Biochemist: A phenylalanine in the target's last helix stands out in this site, among leucines and charged side chains. The target is a stretch of the integrase/recombinase XerD from Eubacteriales: MQELKLLTENYLSYCLYRKNLNPKTIKAYSIDLNQFINFMEYSRYEINKGGVSNYLTHIHKIFKPKTIKRKIACLKAFFNYLE

The starting binder is a nanobody, numbered sequentially rather than by an antibody scheme: QVQLVESGGGLVQAGGSLRLSCAASGNITKIYVQGWYRQTPGSQRELVATILRTIGTGAGNTNYVDSVKGRFTISGDNAKNTVYLQMSSLKPEDTAVYYCNLVQVRSSRMSSYRYWGQGTQVTVSS

Backbone model:
């Protein structure tokens, strides 16, 4: 997972310096992306449609709807940026 | 599809140096990570070094495993679509097959993809 950590750092730098997002938003994105990476690392799921689906199921069990929506939006933006 | 070709391995005496190269080709995204792993028989591949790559730059954030810090340097060359591992102060315990890899993501399936080269043998004799 070291590679994904480097990609996350790059995305957060982009959000800070290119999109001018405020530090509170950057911190929220950092939390969301790190939670995703940690889940995939500890569960040993591959990062693909099936593994991401397992992560989505996980967060639906423990977070409120508004928080889930933010986490999903963050993941989509992350993947779109890196492609 | 992405193809990776390693070169530069060989036999060297302890204390010597080698430079490994990894040429990448195919459908590579604008932001990705390249790196080097190594493997001895009976063990899992272990991370050696990684470098963040962006289109139009040769430099990016790097990371190293502690056992190679100060001895190995990873670098990139966008003009050649190539990364290098400069290995110095080589020790017998550095003997392994060295694999180049590349990790990138595709948004359409929210997937990460890992590609490997065929490996190049590095043998460090005492």
């Amino acid at each position: 997972m070291q590679e994904l950590k480097l990609l996350t750092e790059n995305y957060l730098s982009y959000c800070l310096y290119r999109k001018n997002l405020n530090p509170k938003t950057i911190k929220a994105y950092s939390i969301d992306l790190n939670q995703f990476i940690n889940f995939m690392e500890y569960s040993r799921y591959e990062i693909n449609k099936g593994g991401v689906s397992n992560y989505l199921t996980h967060i639906h069990k423990i977070f409120k709807p508004k928080t889930i929506k933010r986490k999903i939006a963050c993941l989509k933006a992350f993947f779109n940026y890196l492609e | 599809q992405v193809q990776l070709v390693e070169s530069g391995g060989g036999l060297v005496q302890a204390g010597g140096s080698l430079r490994l190269s990894c040429a990448a080709s195919g459908n590579i995204t604008k932001i990705y990570v390249q790196g080097w792993y190594r493997q001895t028989p009976g063990s899992q591949r272990e991370l050696v070094a990684t470098i963040l790559r962006t289109i139009g730059t040769g430099a990016g954030n790097t990371n190293y495993v502690d056992s190679v810090k100060g001895r190995f340097t990873i670098s990139g060359d966008n003009a050649k679509n190539t990364v290098y591992l400069q290995m110095s102060s080589l020790k017998p315990e550095d003997t392994a097959v060295y694999y180049c890899n590349l990790v990138q993501v595709r948004s359409s399936r929210m997937s990460s993809y890992r590609y490997w080269g065929q490996g190049t043998q590095v043998t460090v004799s005492s």

Structural biologist: Every structure and binding outcome here is computed, not measured. Mutated residues are the binder's, and the residues they touch are the target's. Each design is compared with the template, the best so far.

Biochemist: Val103 in CDR3 rests against Glu3. Is V103A likely to make the binder stickier?

Structural biologist: No, likely less sticky. Alanine still reaches Glu3, but probably covers less of it, and the binder's Asn63 loses Gln2.

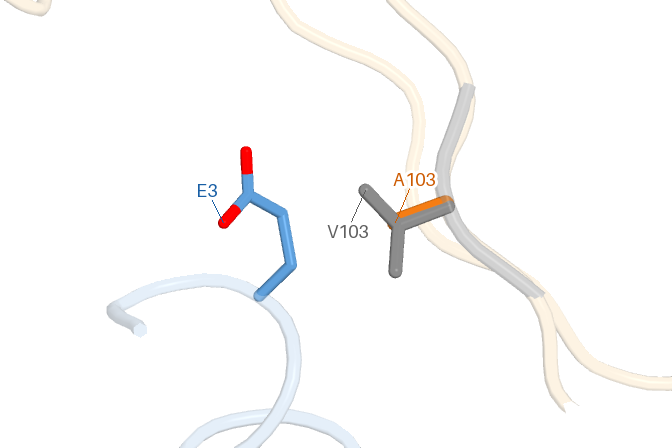
V103A beside Glu3, with the old side chain gray, the new one orange and target residues blue. Throughout, dashed lines are the polar contacts of just the one model drawn; the discussion ignores those that don't recur across predictions.

Biochemist: In CDR1, Lys30 grazes Leu82 and Glu83, and Val33 meets Glu3, Leu6 and Leu7. CDR3's Met110 lies against Val52, Leu75, Lys76 and Phe79. Is predicted binding up, down or flat after K30I, V33W and M110W?

Structural biologist: Far down, with no reliable placement on the target. Either tryptophan may be too bulky, but the effects cannot be separated.

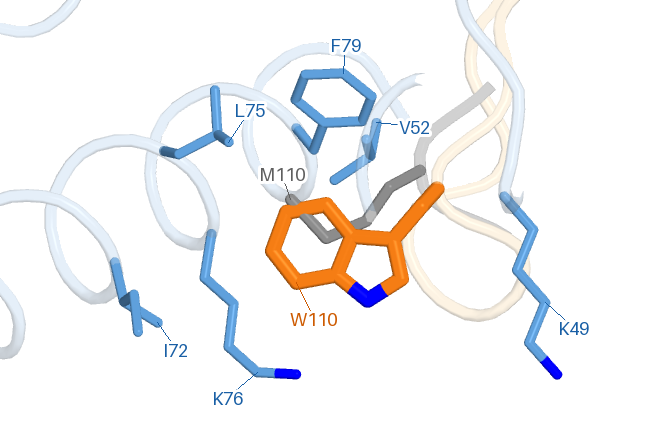
M110W with Val52, Leu75, Lys76 and Phe79.

Biochemist: Ile31 touches Tyr81 and Leu82. In CDR3, Val105 touches Phe79 and Leu82, Ser107 hydrogen-bonds to Asn80 and Glu83, and Ser112 contacts only Ile47. Do I31V, V105A, S107A and S112F together cost predicted affinity?

Structural biologist: No, predicted affinity rises, and this becomes the template. Phe112 reaches Leu4, Leu7, Ile47, Phe78, Phe79 and Leu82, while the binder's Lys30 and Val31 gain backbone hydrogen bonds to Leu82. Ala107 gives up serine's side-chain bonds. Filling a hydrophobic hollow plausibly helps, though no mutation is isolated.

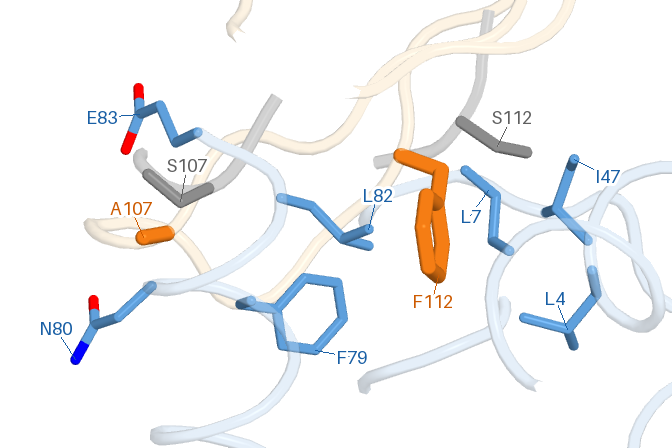
S112F and S107A with Leu4, Leu7, Ile47, Phe79, Asn80 and Glu83.

Biochemist: CDR1's Thr29 touches Glu83, Val31 holds Leu82, CDR2's Thr50 skims the first helix, and Phe112 fills that hollow. Is the design with T29K, V31Q, T50V and F112Q a poorer binder in the model?

Structural biologist: Yes, far poorer, with no trustworthy pose. Glutamine at 31 and 112 puts polar groups against hydrophobic surfaces, a possible cause.

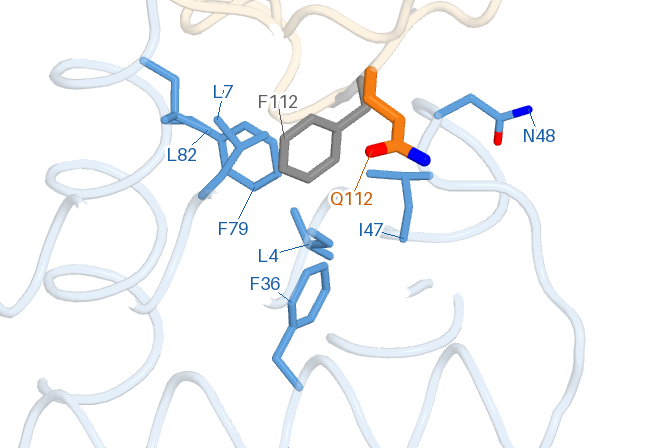
F112Q with Leu4, Leu7, Ile47, Phe79 and Leu82.

Biochemist: Thr29 and Val103 touch Glu83 and Glu3 respectively, CDR1's Tyr32 brushes Leu7, and CDR3's Arg114 forms a salt bridge with Glu3. Are T29F, Y32G, V103A and R114H predicted to bind better?

Structural biologist: No, predicted far worse. Phe29 keeps Glu83, but the other three make no steady contact. Losing both the packing and the charge pairing at Glu3 probably hurts.

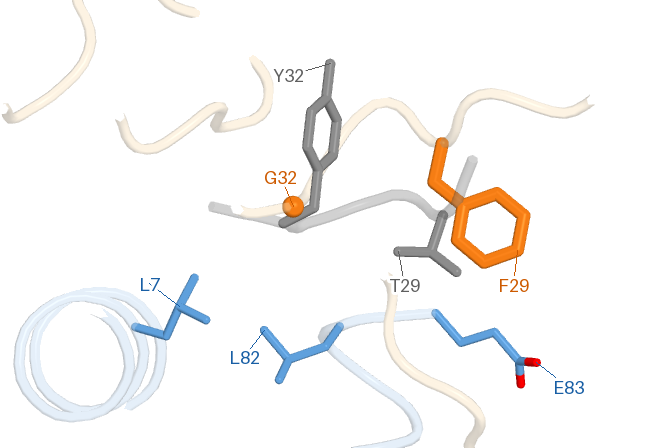
T29F and Y32G with Leu7, Leu82 and Glu83.

Biochemist: CDR2's Leu52 covers Leu6, Leu7 and Asn10, while CDR3's Arg106 and Ser108 hardly reach Glu83. Are L52I, R106K and S108G likely to make it stickier?

Structural biologist: No, likely less sticky. Ile52 drops Leu7, Lys106 has no steady partner, and Gly108 gains a backbone bond to Glu83. The binder's Ala105 and Ala107 lose Phe79, so a shifted loop may be responsible.

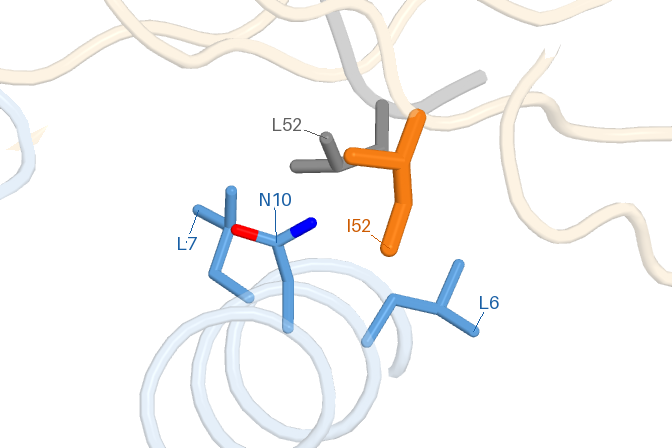
L52I with Leu6, Leu7 and Asn10.

Biochemist: Thr29 sits by Glu83, Val33 on the first helix, Phe112 in the hollow and Arg114 against Glu3. Up, down or flat for predicted binding after T29Q, V33I, F112P and R114D?

Structural biologist: Sharply down, and the pose is uncertain. Proline removes the aromatic ring and restricts the backbone, while aspartate could repel Glu3. Either might suffice.

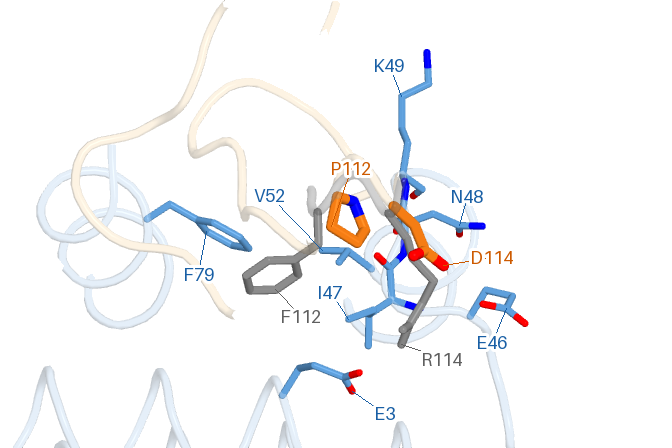
F112P and R114D, laid onto the earlier design's pose, with Glu3, Ile47 and Phe79.

Biochemist: Lys30 contacts Leu82 and Glu83. In CDR3, Gln104 has no steady partner and Arg109 sits near the like-charged Lys49. Do K30R, Q104R and R109D lose predicted affinity?

Structural biologist: No, they gain it, giving a new template. Arg30 adds hydrogen bonds to the backbone of Asn80, Tyr81 and Glu83, Arg104 forms a salt bridge with Glu83, and Asp109 settles against Lys49. Better charge matching is a reasonable explanation for the group.

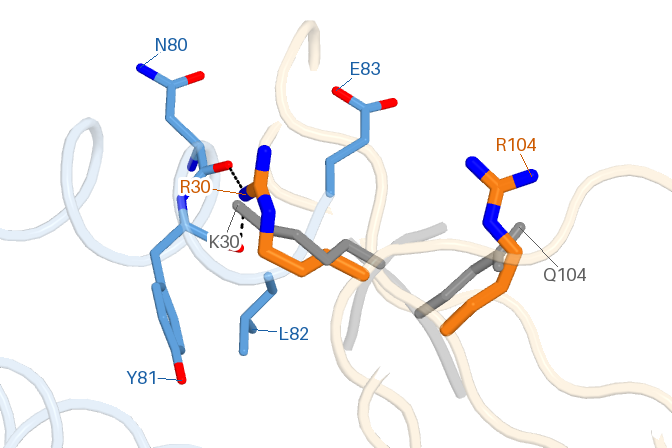
K30R and Q104R with Asn80, Tyr81, Leu82 and Glu83.

Biochemist: Met110 still lies against Val52, Leu75, Lys76 and Phe79. Is M110F a poorer binder in the model?

Structural biologist: No, an equivalent one, so methionine stays. The ring meets the same residues, suggesting that either hydrophobic side chain serves.

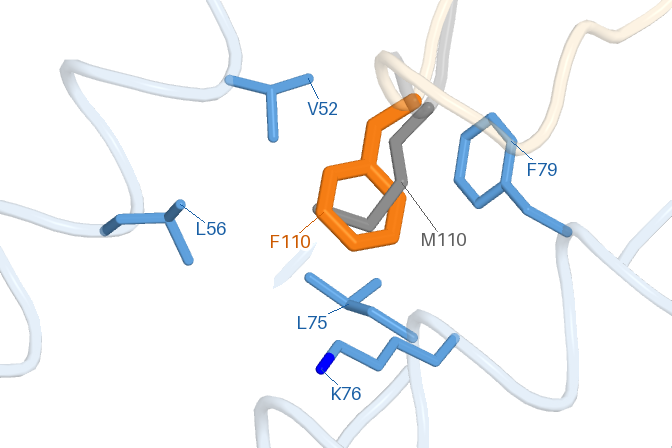
M110F with Val52, Leu75, Lys76 and Phe79.

Biochemist: Leu52 covers Leu6, Leu7 and Asn10, Ala105 touches Phe79 and Leu82, and Arg106 skims Phe79 and Glu83. Are L52V, A105I and R106T predicted to be better?

Structural biologist: No, predicted worse. Val52 gives up Leu7, Ile105 picks it up, and Thr106 remains peripheral. These contacts offer no clear explanation.

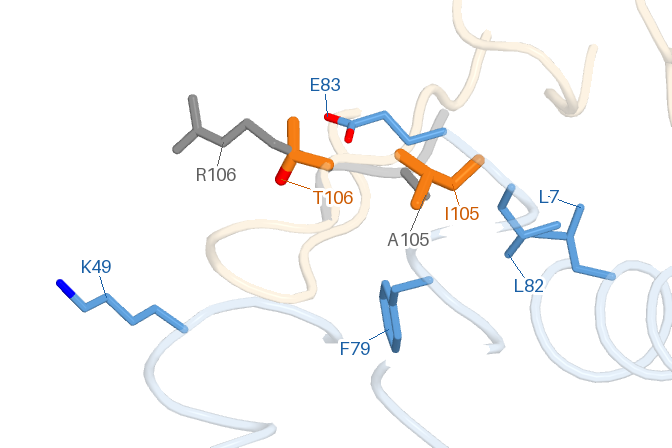
A105I and R106T with Leu7, Phe79, Leu82 and Glu83.

Biochemist: Is L52V alone, at that same spot on the first helix, likely to make the binder stickier?

Structural biologist: Yes, likely stickier, and it becomes the template. Valine keeps Leu6 and Asn10 but loses Leu7, so the contacts don't explain the gain. It does suggest that A105I, R106T or both held back the previous design.

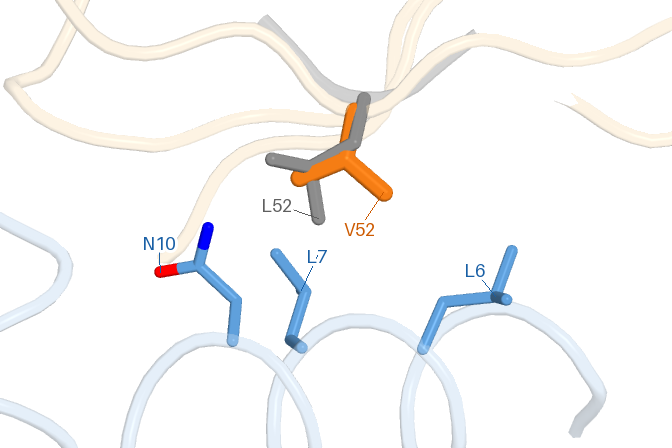
L52V with Leu6, Leu7 and Asn10.

Biochemist: Tyr32 brushes Leu7, Ala105 touches Phe79 and Leu82, Met110 covers Val52, Leu75 and Phe79, and Arg114 pairs with Glu3. Where does predicted binding go after Y32M, A105L, M110Y and R114H?

Structural biologist: Far down. Leu105 keeps its partners, but Met32 has none, Tyr110 leaves Leu75 for Asn48 and Lys49, and His114 forms no salt bridge. The binder's Arg30 and Val31 also lose their backbone bonds to Leu82. Several losses probably add up.

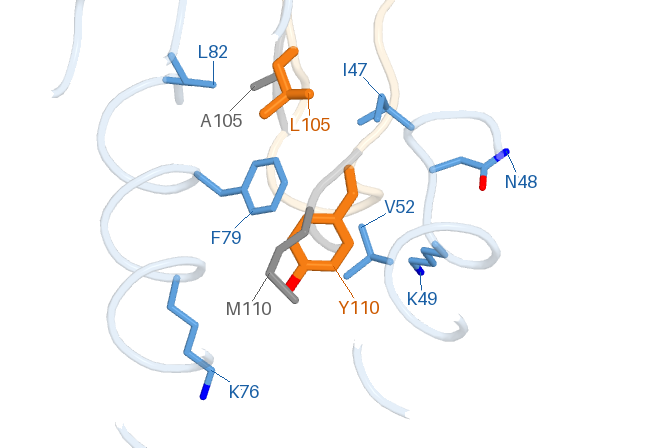
M110Y and A105L with Asn48, Lys49, Val52, Phe79 and Leu82.

Biochemist: Thr29 rests on Glu83. Does T29S lose affinity in the prediction?

Structural biologist: No, predicted affinity is preserved, and the template stands. Serine keeps that contact, so threonine's methyl group seems dispensable.

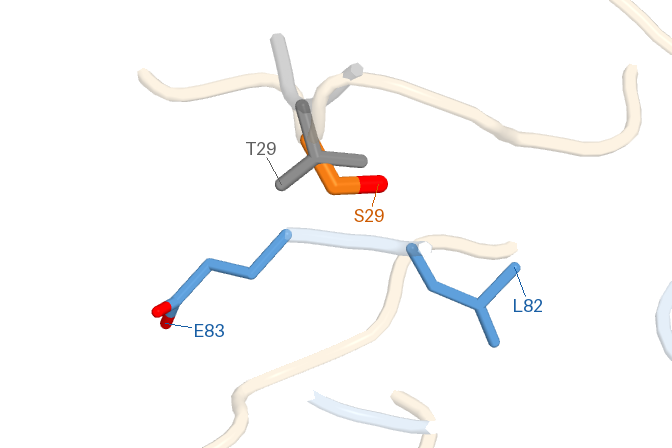
T29S with Leu82 and Glu83.

Biochemist: Val103 meets Glu3, Ala105 meets Phe79 and Leu82, and Tyr32 and Arg106 only graze the target. Do Y32K, V103L, A105G and R106Y make a poorer binder in the model?

Structural biologist: Yes, much poorer. Leu103 moves to Leu82, Gly105 trades its packing for a backbone bond there, and Lys32 and Tyr106 stay marginal. CDR1 loses its backbone bonds to Leu82, suggesting that the binder sits differently.

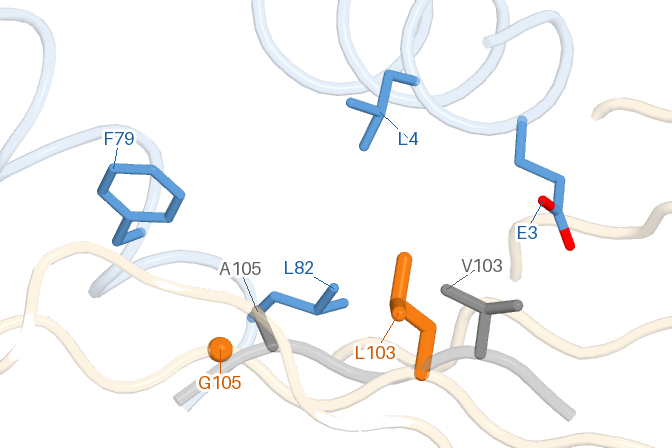
A105G and V103L with Glu3, Phe79 and Leu82.

Biochemist: Val33 touches Glu3 and Leu7, Met110 covers Val52, Leu75 and Phe79, and Phe112 meets Glu3, Leu4, Leu7, Ile47, Phe79 and Leu82. Are V33T, M110F and F112Y predicted to bind better?

Structural biologist: No, predicted far worse. Thr33 loses Glu3, and Tyr112 keeps only Leu4 and Ile47. Phe110 holds its patch and was neutral earlier, so suspicion falls on the two new hydroxyls.

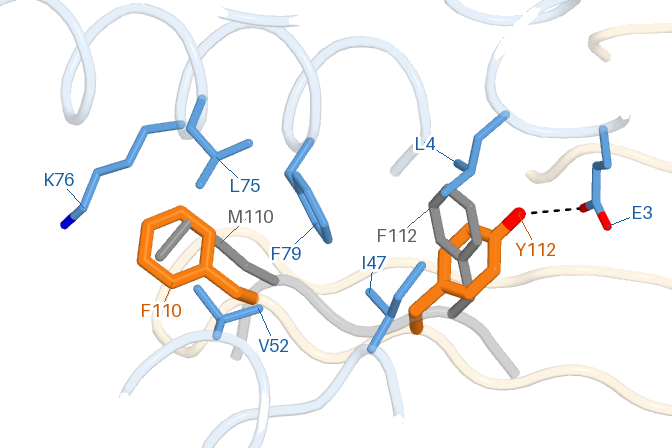
F112Y and M110F with Leu4, Ile47, Val52, Leu75 and Phe79.

Biochemist: Is F112H alone, replacing the ring in that hollow, likely to make it stickier?

Structural biologist: No, likely far less sticky. Histidine retains only Ile47. Its smaller, polar ring seems ill suited to the leucines and Phe79.

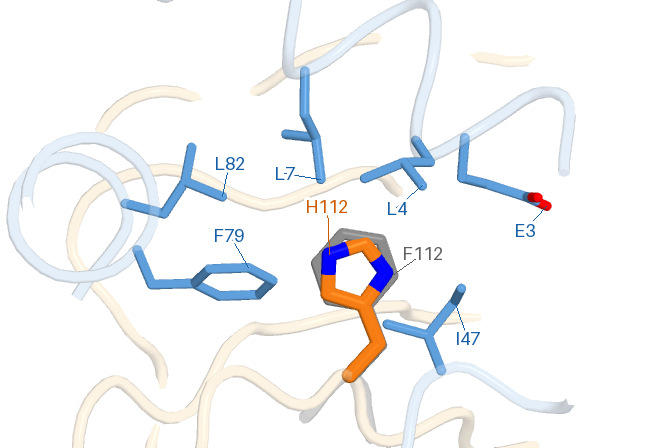
F112H with Leu4, Leu7, Ile47, Phe79 and Leu82.

Biochemist: And F112Y alone, in the same hollow: is predicted binding up, down or flat?

Structural biologist: Far down. Tyrosine keeps Leu4, Leu7, Ile47 and Phe79 but loses Glu3 and Leu82. The hollow apparently accommodates a hydroxyl poorly.

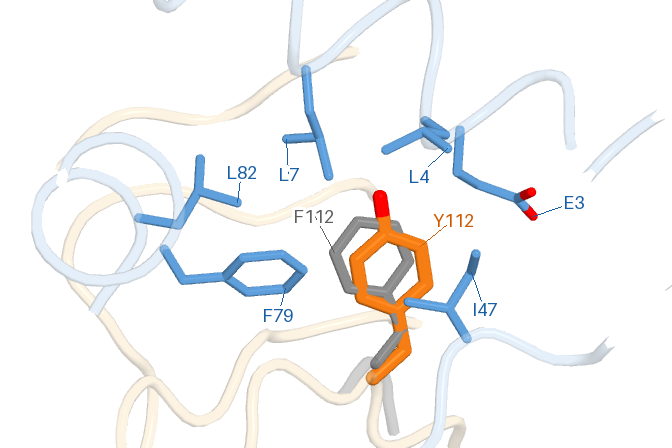
F112Y with Glu3, Leu4, Leu7, Ile47, Phe79 and Leu82.

Biochemist: Thr50 skims Gln2 and Leu6, CDR3's Asn101 grazes Glu3, and Phe112 fills the hollow. Do T50D, N101L and F112M lose predicted affinity?

Structural biologist: Yes, predicted affinity is lost, and the template stands. Asp50 brings a like charge near Glu3, Leu101 stays marginal, and Met112 reaches only Ile47 and Phe79. Repulsion and incomplete filling may both contribute.

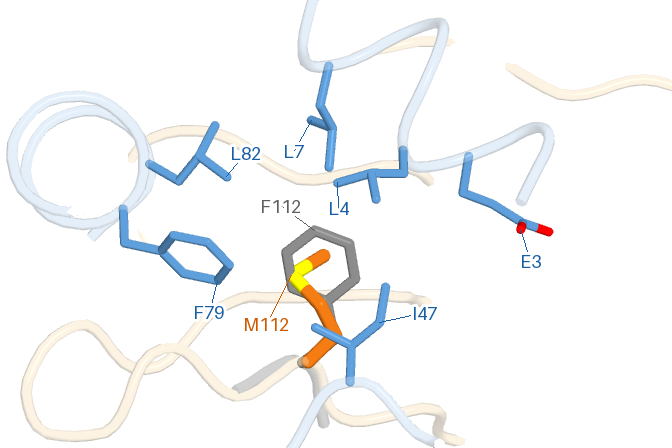
F112M with Leu4, Leu7, Ile47, Phe79 and Leu82.

Biochemist: Which design is best overall?

Structural biologist: The one carrying K30R, I31V, L52V, Q104R, V105A, S107A, R109D and S112F. It has a confident modelled interface and is predicted to bind far better than the start: QVQLVESGGGLVQAGGSLRLSCAASGNITRVYVQGWYRQTPGSQRELVATIVRTIGTGAGNTNYVDSVKGRFTISGDNAKNTVYLQMSSLKPEDTAVYYCNLVRARASDMSFYRYWGQGTQVTVSS

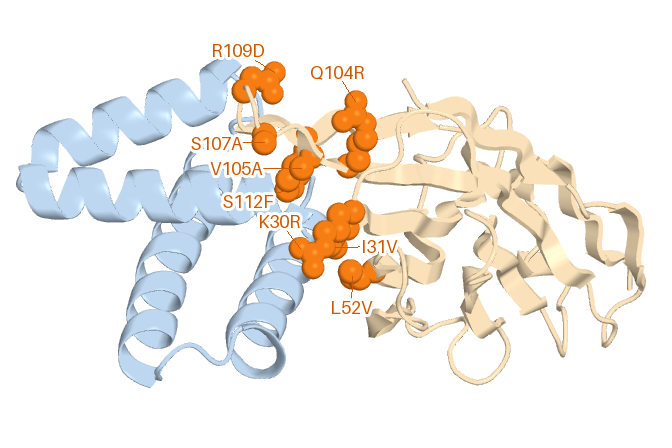
The final complex, with the target pale blue, the binder pale orange and side chains that differ from the start as orange spheres.

Biochemist: What does this target want from a binder?

Structural biologist: Most clearly, the predictions favor phenylalanine at binder position 112, among the target's Leu4, Leu7, Ile47, Phe79 and Leu82. They accept methionine or phenylalanine at 110, and favor valine at 52 and valine over alanine at 103.

With evidence only from combined mutations, they favor Arg30 and Val31 bonding to the target's backbone around Leu82, small side chains at 105 and 107, Asp109 beside Lys49, and Arg114 paired with Glu3. Arg104 accompanies a predicted gain, though its salt bridge is not evident in the final model.

They argue against polar rings at 112 and, more tentatively, against acidic side chains near Glu3, tryptophan at 33 or 110, and changes that pull CDR1 away from Leu82.